# Mutating a nanobody against a MarR family protein

The target is a MarR family protein from Virgisporangium aurantiacum.

Target sequence: MMSRRRRFAVTWRGPLGVARVLRQPPLPAGQLRAMVLAHLRAHPGLDFSPAEVARVLGRPGSRGAIINICKQLVRDGLAVRTQDRPQRFRAAI

Starting nanobody, numbered sequentially along the chain: QVQLQESGGGLVQAGGSLRLSCAASGTIFRLINMGWYRQAPGKEREFVAAISSRGRTRYADSVKGRFTISRDNAKNTVYLQMNSLKPEDTAVYYCAVDLYDRVTGIVKTYWGQGTQVTVSS

Here is the predicted structure of the unmutated complex.
């Protein structure tokens, strides 16, 4: 996990001596997958990297899960990979 | 090269019907999934309907019960029958196909040039 930055507490401190890395709680089973699929389907003219999807959904700490979800969606025929380096995904037709 | 040509658009009164066609060439038609999308001025392109190579269909909620997608493999053509048209259906309608590149494993989406549908109130 991480980096940078996420998903376990990181002990960086700012000028006030406060360490702040927040890991978002897991969503109910299948909810993140539904959110990813809905986002891709809402923008059928565009592809996205998992990092971009994480940012749009307000869940930057879920990038690893979103990578796996995108792979699942491709395996299930619901998304396609449109670029390899970096990986980008779009809703399947 | 894959080419998609839409036709059948036009001006119609609300409550009316139109049938769009999308002729495909440059690919093995019976093996492809095809879809219809639409774009109104100032808006993002949105999904309308899709049909798989096996004939399974999928629809946007806004068109379910009013639009029917079908395919004719002998004519290499996908159709969109649009009934009970509403002014909010006014848009340029595009057909699309996803083609898998067996060498790279990457899908490329091809779009037609579009056909205008205008529904007057």
């Amino acid at each position: 996990m991480m980096s940078r930055r996420r998903r376990f507490a990181v002990t960086w401190r700012g000028p006030l001596g406060v360490a702040r890395v927040l890991r978002q709680p897991p969503l109910p089973a299948g909810q993140l997958r539904a959110m990813v699929l809905a986002h891709l389907r809402a923008h059928p003219g565009l592809d996205f990297s998992p990092a971009e999807v994480a940012r749009v959904l307000g869940r930057p700490g879920s990038r690893g899960a979103i990578i796996n979800i995108c792979k699942q969606l491709v395996r299930d025929g619901l998304a396609v990979r449109t670029q390899d380096r970096p990986q980008r995904f779009r809703a399947a037709i | 090269q894959v080419q998609l040509q839409e036709s059948g658009g036009g001006l119609v009164q609300a409550g009316g019907s139109l049938r769009l066609s999308c002729a495909a060439s440059g690919t093995i038609f019976r093996l492809i999934n095809m879809g219809w999308y639409r774009q109104a001025p100032g808006k993002e392109r949105e999904f309308v309907a899709a049909i798989s190579s096996r004939g399974r269909t999928r629809y946007a909620d806004s068109v379910k019960g009013r639009f029917t997608i079908s395919r004719d493999n002998a004519k290499n053509t996908v159709y969109l029958q649009m009934n009970s048209l509403k002014p909010e259906d006014t848009a340029v309608y595009y057909c699309a196909v996803d083609l898998y590149d067996r060498v790279t494993g990457i899908v490329k989406t091809y779009w037609g040039q579009g056909t205008q549908v205008t529904v007057s109130s």

All structures and binding effects here are model predictions, and experiments might show something different.

## Mutant 1: Ile106Met

What happens when Ile106, in the nanobody's CDR3, becomes methionine?

Result: Computed binding goes down. Ile106 rests against target Arg81, Thr82, Gln83 and Asp84, whereas the mutant cannot be placed with confidence. Methionine is also hydrophobic, but its flexible, unbranched chain may fit this stretch less snugly.

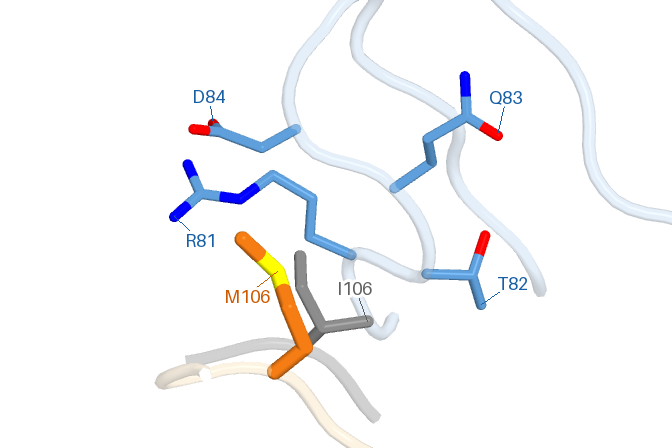
Ile106Met beside target Arg81 to Asp84, with the old side chain gray, the new one orange and target residues blue. Only one of the repeated predictions is pictured each time, with dashes for its possible hydrogen bonds; a bond that most other predictions lack is treated as absent in the text.

## Mutant 2: Arg58Phe/Asp98Asn

How does the nanobody fare with two charges removed, in CDR2 and CDR3?

Result: The pair is predicted to be very damaging, and leaves the binding position uncertain. Nanobody Arg58 lies against target Arg41, despite their like charges, and hydrogen-bonds to the target's Ala92 backbone. Nanobody Asp98 touches target Ile93 and hydrogen-bonds to its backbone. Either mutation could be responsible.

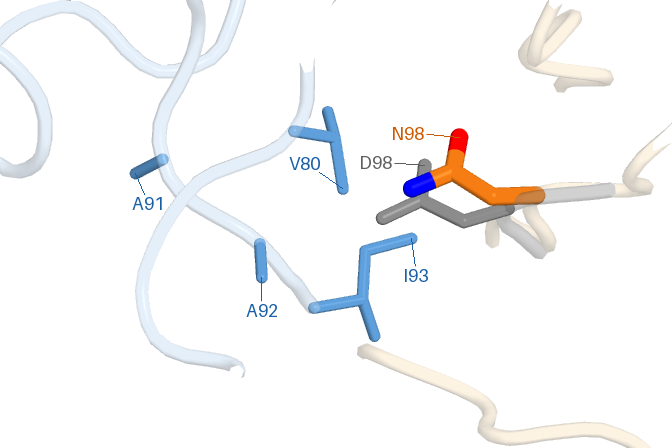
Asp98Asn, laid onto the earlier pose, near target Val80, Ala91, Ala92 and Ile93.

## Mutant 3: Asp98Tyr/Ile106Leu

What comes of tyrosine at 98 and leucine at 106, both in CDR3?

Result: By the model, this mutant is much less likely to bind. No reliable complex emerges. Tyrosine puts a bulky ring where a small acid meets target Ile93, while leucine reshapes the contact with target Arg81 to Asp84. This mutant alone cannot separate the two effects.

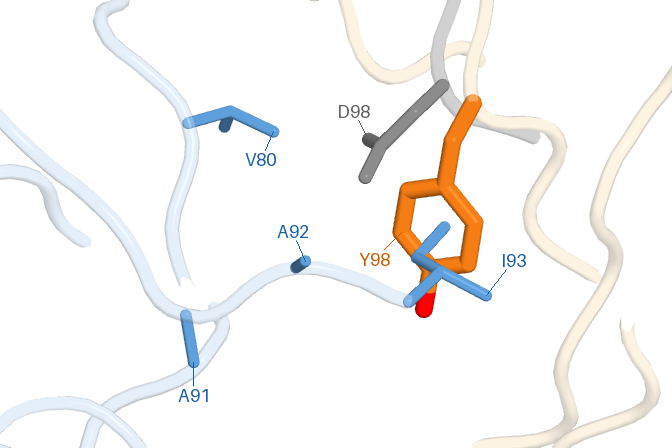
Asp98Tyr, laid onto the earlier pose, near target Val80, Ala91, Ala92 and Ile93.

## Mutant 4: Asn33Thr/Val107Phe

What do threonine in CDR1 and phenylalanine in CDR3 do together?

Result: Computed binding drops, and the model settles on no clear arrangement. Nanobody Asn33 only grazes target Ile93. Val107 is more involved, sitting against target Val80 and forming a backbone-to-backbone hydrogen bond with target Arg81. A large ring might disturb that pairing, though Asn33Thr could contribute too.

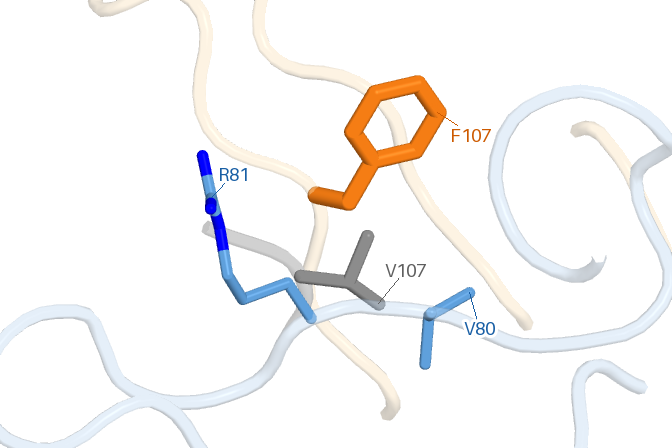
Val107Phe, laid onto the earlier pose, near target Val80 and Arg81.

## Mutant 5: Ala96Phe

How does a larger side chain fare at the base of CDR3?

Result: The mutation is predicted to be damaging. Nanobody Ala96 just brushes target Ile93, and with phenylalanine the placement becomes doubtful. A light contact need not mean spare room: the ring may crowd the target or the nanobody's own residues.

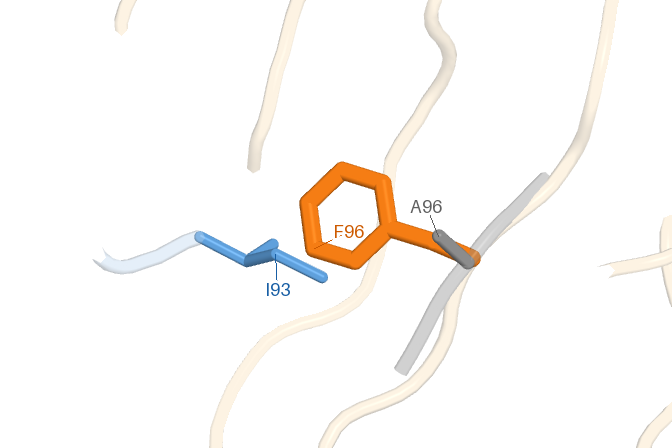
Ala96Phe, laid onto the earlier pose, near target Ile93.

## Mutant 6: Arg58Tyr/Val107Ile

What follows from tyrosine in CDR2 combined with isoleucine in CDR3?

Result: Computed binding falls steeply, with no dependable pose. Tyrosine replaces the arginine that reaches the target's Ala92 backbone, and isoleucine adds a carbon beside target Val80. Both pairs that put a ring at nanobody position 58 fare badly, which suggests a cause without isolating it.

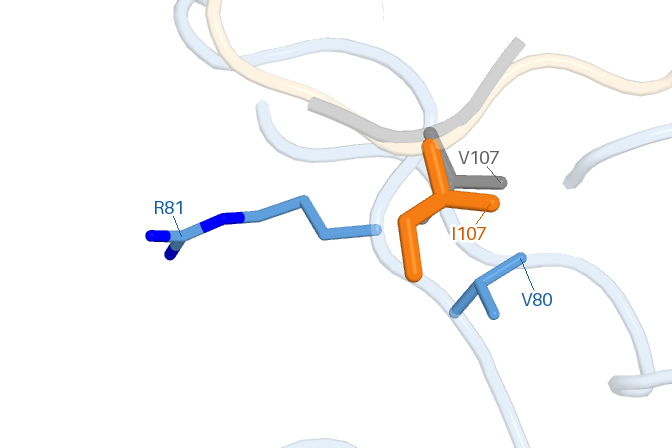
Val107Ile, laid onto the earlier pose, near target Val80 and Arg81.

## Mutant 7: Ile106Leu

What does leucine at CDR3 position 106 do on its own?

Result: Computed binding rises sharply, and this mutant becomes the running best. Leu106 keeps the contacts with target Arg81, Thr82 and Gln83 but leaves Asp84. Leucine branches farther from the backbone than isoleucine, which may suit this target strand better. Mutant 3 differs from this one only by Asp98Tyr, so its loss points to the tyrosine.

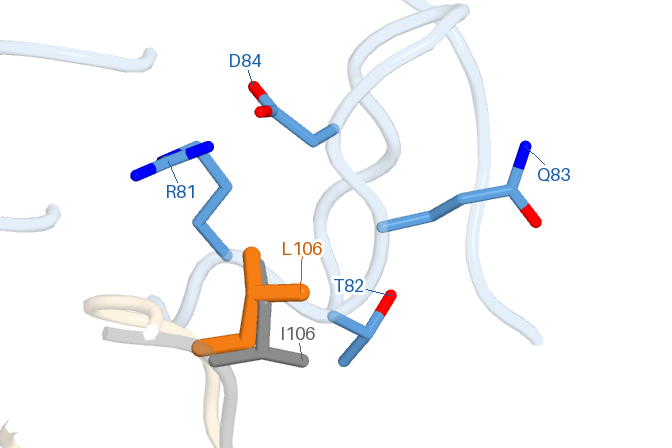
Ile106Leu beside target Arg81, Thr82, Gln83 and Asp84.

## Mutant 8: Asp98Glu

What if the acid at CDR3 position 98 grows by one carbon?

Result: The model finds this mutant far less likely to bind. In the running best, Asp98 forms a salt bridge with target Arg90 alongside its packing and hydrogen bond with Ile93. Glutamate keeps the charge yet yields no trustworthy complex, so side-chain length probably matters.

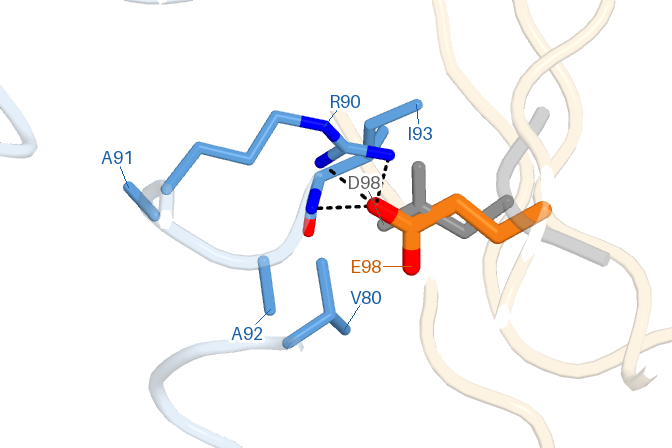
Asp98Glu near target Val80, Arg90, Ala91, Ala92 and Ile93.

## Mutant 9: Arg58Phe

How does phenylalanine at CDR2 position 58 behave as a single mutation?

Result: It is predicted to be highly damaging, and the pose becomes uncertain. Phenylalanine removes a positive charge near target Arg41, but it cannot hydrogen-bond to the target's Ala92 backbone as Arg58 does. Arginine's long, polar reach may outweigh the repulsion.

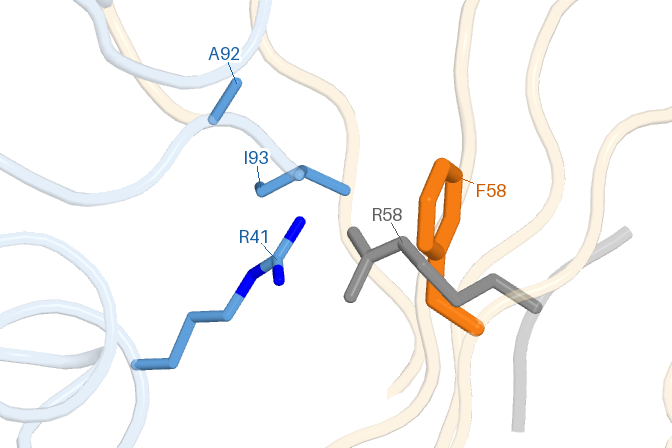
Arg58Phe near target Arg41, Ala92 and Ile93.

## Mutant 10: Leu106Ile/Thr109Arg

What happens when CDR3 returns to isoleucine at 106 and takes arginine at 109?

Result: Computed binding goes far down, and the nanobody has no well-defined position. The pair gives up the leucine favored in mutant 7 and replaces Thr109, which packs against and hydrogen-bonds to target Arg90. The reversion probably costs something, leaving arginine's share unclear.

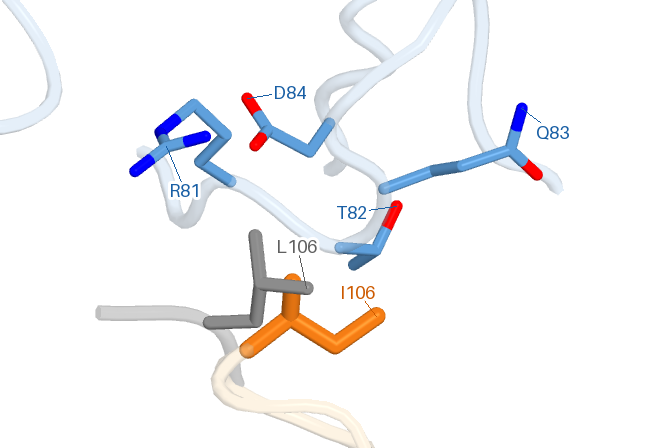
Leu106Ile, laid onto the earlier pose, beside target Arg81 to Asp84.

## Mutant 11: Thr104Phe

What is the effect of an aromatic ring at CDR3 position 104?

Result: By the model, binding becomes much less likely. Nanobody Thr104 has only a glancing contact with target Arg81, yet the mutant cannot be positioned reliably. The contacts do not explain so large a loss; a change in loop shape is one possibility.

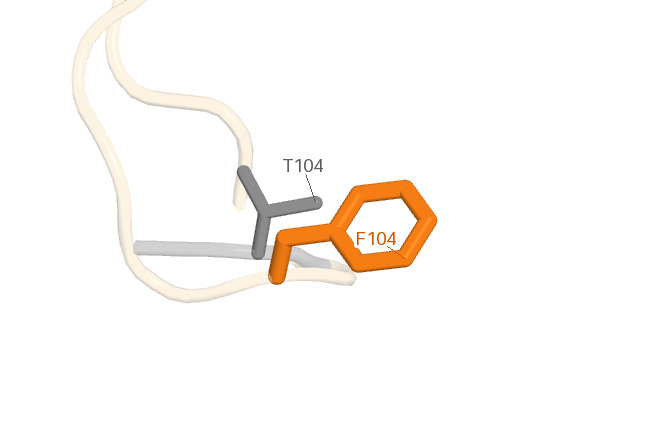
Thr104Phe, with no target residue close enough to be drawn.

## Mutant 12: Ile32Leu/Thr109Arg

How does arginine at CDR3 position 109 fare alongside leucine in CDR1?

Result: The pair is predicted to be advantageous and joins the running best. Nanobody residue 32 has no lasting target contact before or after. Arg109 loses threonine's hydrogen bond to target Arg90 but still packs against it, despite the like charge. It also touches target Ile93 and hydrogen-bonds to the backbone of target Pro44 and Ala91.

Meanwhile, nanobody Tyr37 loses touch with Ile93, and Asp98 loses both its salt bridge to Arg90 and its hydrogen bond to Ile93. Arginine's new contacts plausibly outweigh these losses, but neither mutation is tested alone.

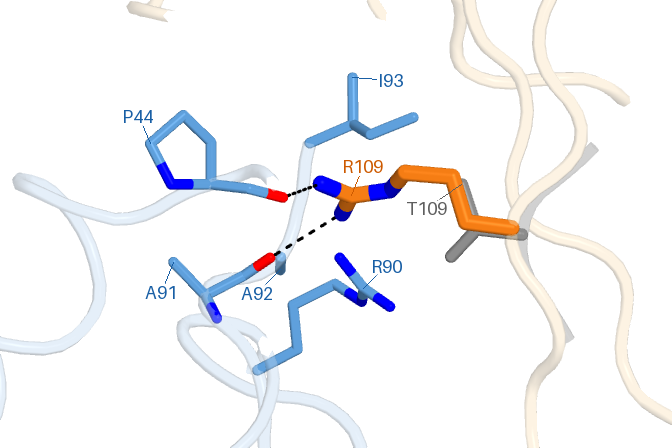
Thr109Arg among target Pro44, Arg90, Ala91, Ala92 and Ile93.

## Mutant 13: Val107Thr

What does swapping a methyl for a hydroxyl do at CDR3 position 107?

Result: Computed binding goes up, and Thr107 is carried into the running best. Like valine, it rests on target Val80 and pairs its backbone with target Arg81. The unchanged contacts do not explain the gain. Threonine has a similar shape and favors strands, and its polarity may suit a partly exposed site.

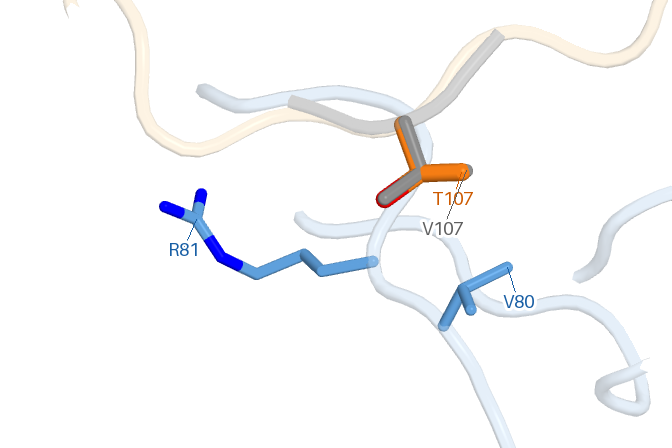
Val107Thr beside target Val80 and Arg81.

## Mutant 14: Ala96Pro/Thr107Leu

What comes of proline at the base of CDR3 together with leucine at 107?

Result: This combination is predicted to be severely damaging, with no convincing pose. Nanobody Ala96 hardly meets target Ile93, but proline restricts the backbone and removes its amide hydrogen. Leucine replaces the compact threonine at target Val80 and Arg81. Either could distort CDR3.

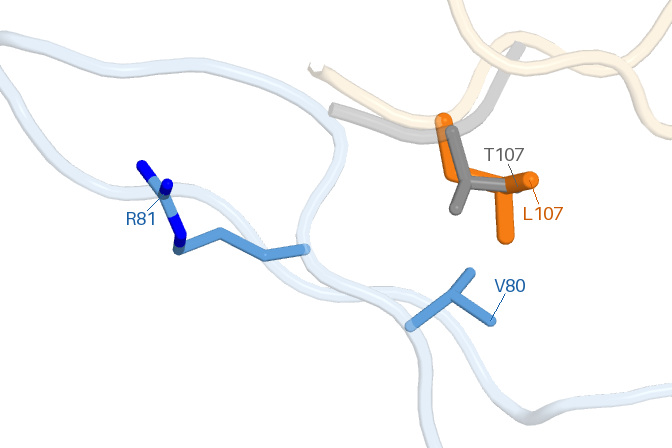
Thr107Leu, laid onto the earlier pose, near target Val80 and Arg81.

## Mutant 15: Val103Ser

How does a small polar residue fare at CDR3 position 103?

Result: The mutation is predicted to be tolerated, with computed binding about level, and it is not kept. Neither valine nor serine stays in contact with the target, which probably explains the indifference.

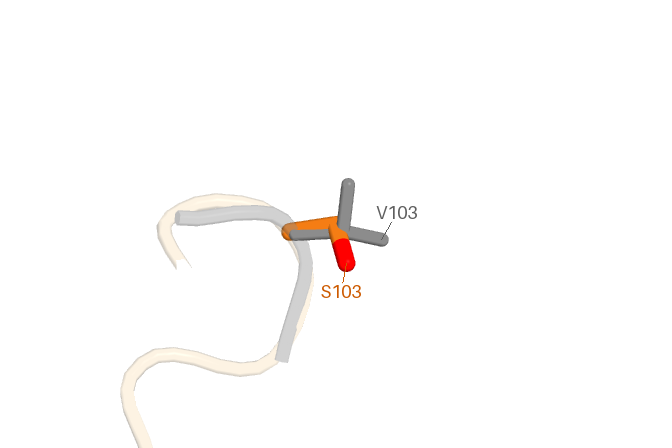
Val103Ser, with no target residue close enough to be drawn.

## Mutant 16: Leu106Phe

What happens when the leucine at CDR3 position 106 becomes aromatic?

Result: The mutant is less likely to bind, by the model. Phe106 still lies along target Arg81, Thr82 and Gln83, and reaches Asp84 as isoleucine did. Touching more of the target brings no benefit here, so leucine's advantage seems to lie in its shape.

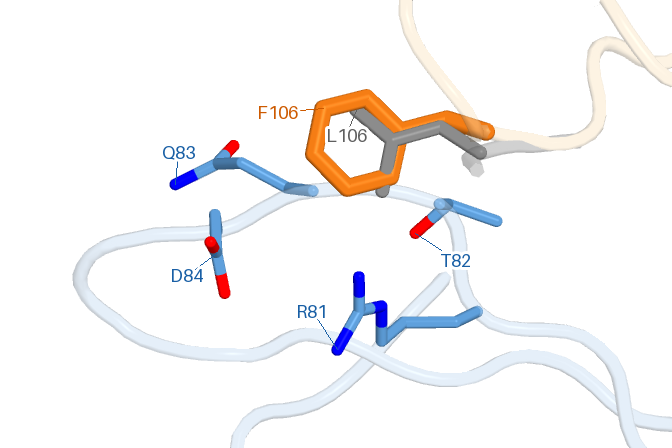
Leu106Phe beside target Arg81, Thr82, Gln83 and Asp84.

## Mutant 17: Asp98Asn

What does replacing the acid at CDR3 position 98 with its amide do alone?

Result: Computed binding drops heavily, and the complex is no longer confidently placed. In the running best, Asp98 merely packs against target Ile93, so its contacts do not account for this. Its charge may help offset nanobody Arg109 and target Arg90. Since glutamate also fares badly, both charge and length appear to matter.

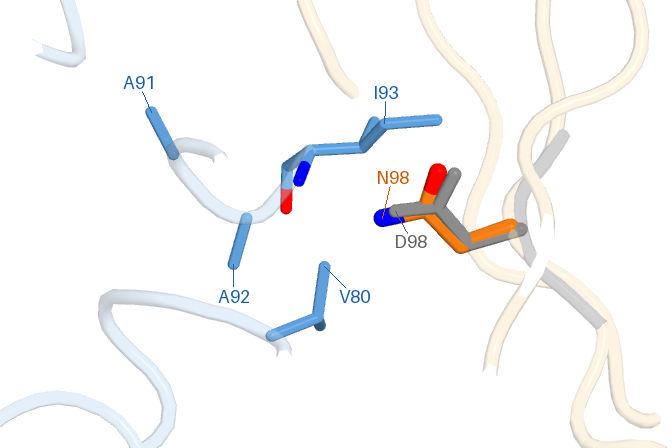
Asp98Asn, laid onto the earlier pose, near target Val80, Ala91, Ala92 and Ile93.

## Mutant 18: Arg56Thr

What is the effect of trading arginine for threonine at CDR2 position 56?

Result: Computed binding is essentially unchanged, and the running best stays as it is. Neither side chain holds a contact with the target, so this charge appears dispensable.

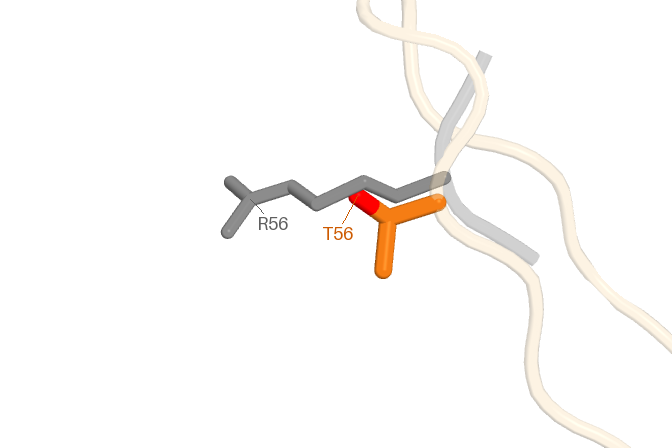
Arg56Thr, with no target residue close enough to be drawn.

## The final design

The best design overall is mutant 13, carrying Ile32Leu/Ile106Leu/Val107Thr/Thr109Arg. The model rates it far more likely to bind than the starting nanobody and is confident of its interface.

Final sequence: QVQLQESGGGLVQAGGSLRLSCAASGTIFRLLNMGWYRQAPGKEREFVAAISSRGRTRYADSVKGRFTISRDNAKNTVYLQMNSLKPEDTAVYYCAVDLYDRVTGLTKRYWGQGTQVTVSS

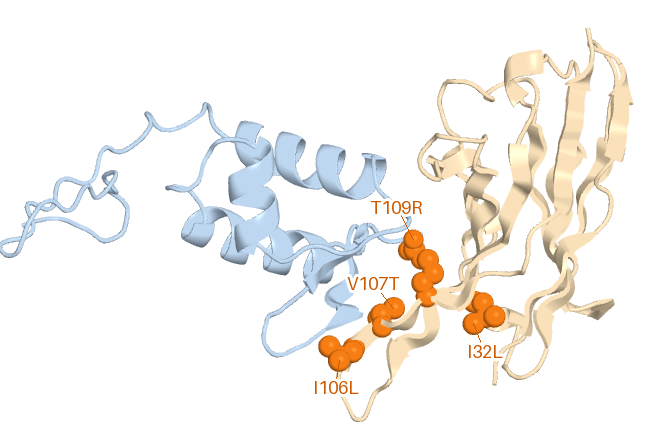
The final complex, with the target pale blue, the nanobody pale orange and side chains that differ from the start as orange spheres.

## What this target wants from a binder

Along the target strand from Val80 to Gln83, the predictions favor leucine at nanobody position 106 over isoleucine, methionine or phenylalanine. At 107 they favor compact threonine, resting on target Val80 with its backbone paired to Arg81. Larger residues there appear only in losing pairs.

Around target Arg90 to Ile93, they favor a short acid at nanobody position 98 and, in the company of Leu32 and Leu106, an arginine at 109 that reaches the backbone of target Pro44 and Ala91. Nanobody Arg58 is also worth keeping, although its only remaining contact is its proximity to target Arg41. Nanobody Ala50 against target Ile93, framework Tyr37 against target Pro44, and framework Glu44 hydrogen-bonded to target His43 complete the interface.

The predictions disfavor every replacement tried for Asp98, and aromatic rings at nanobody positions 58, 96 and 104, while 56 and 103 accept small polar residues. On this arginine-rich target, they favor precise side-chain shape over added bulk, even where that leaves like charges close together.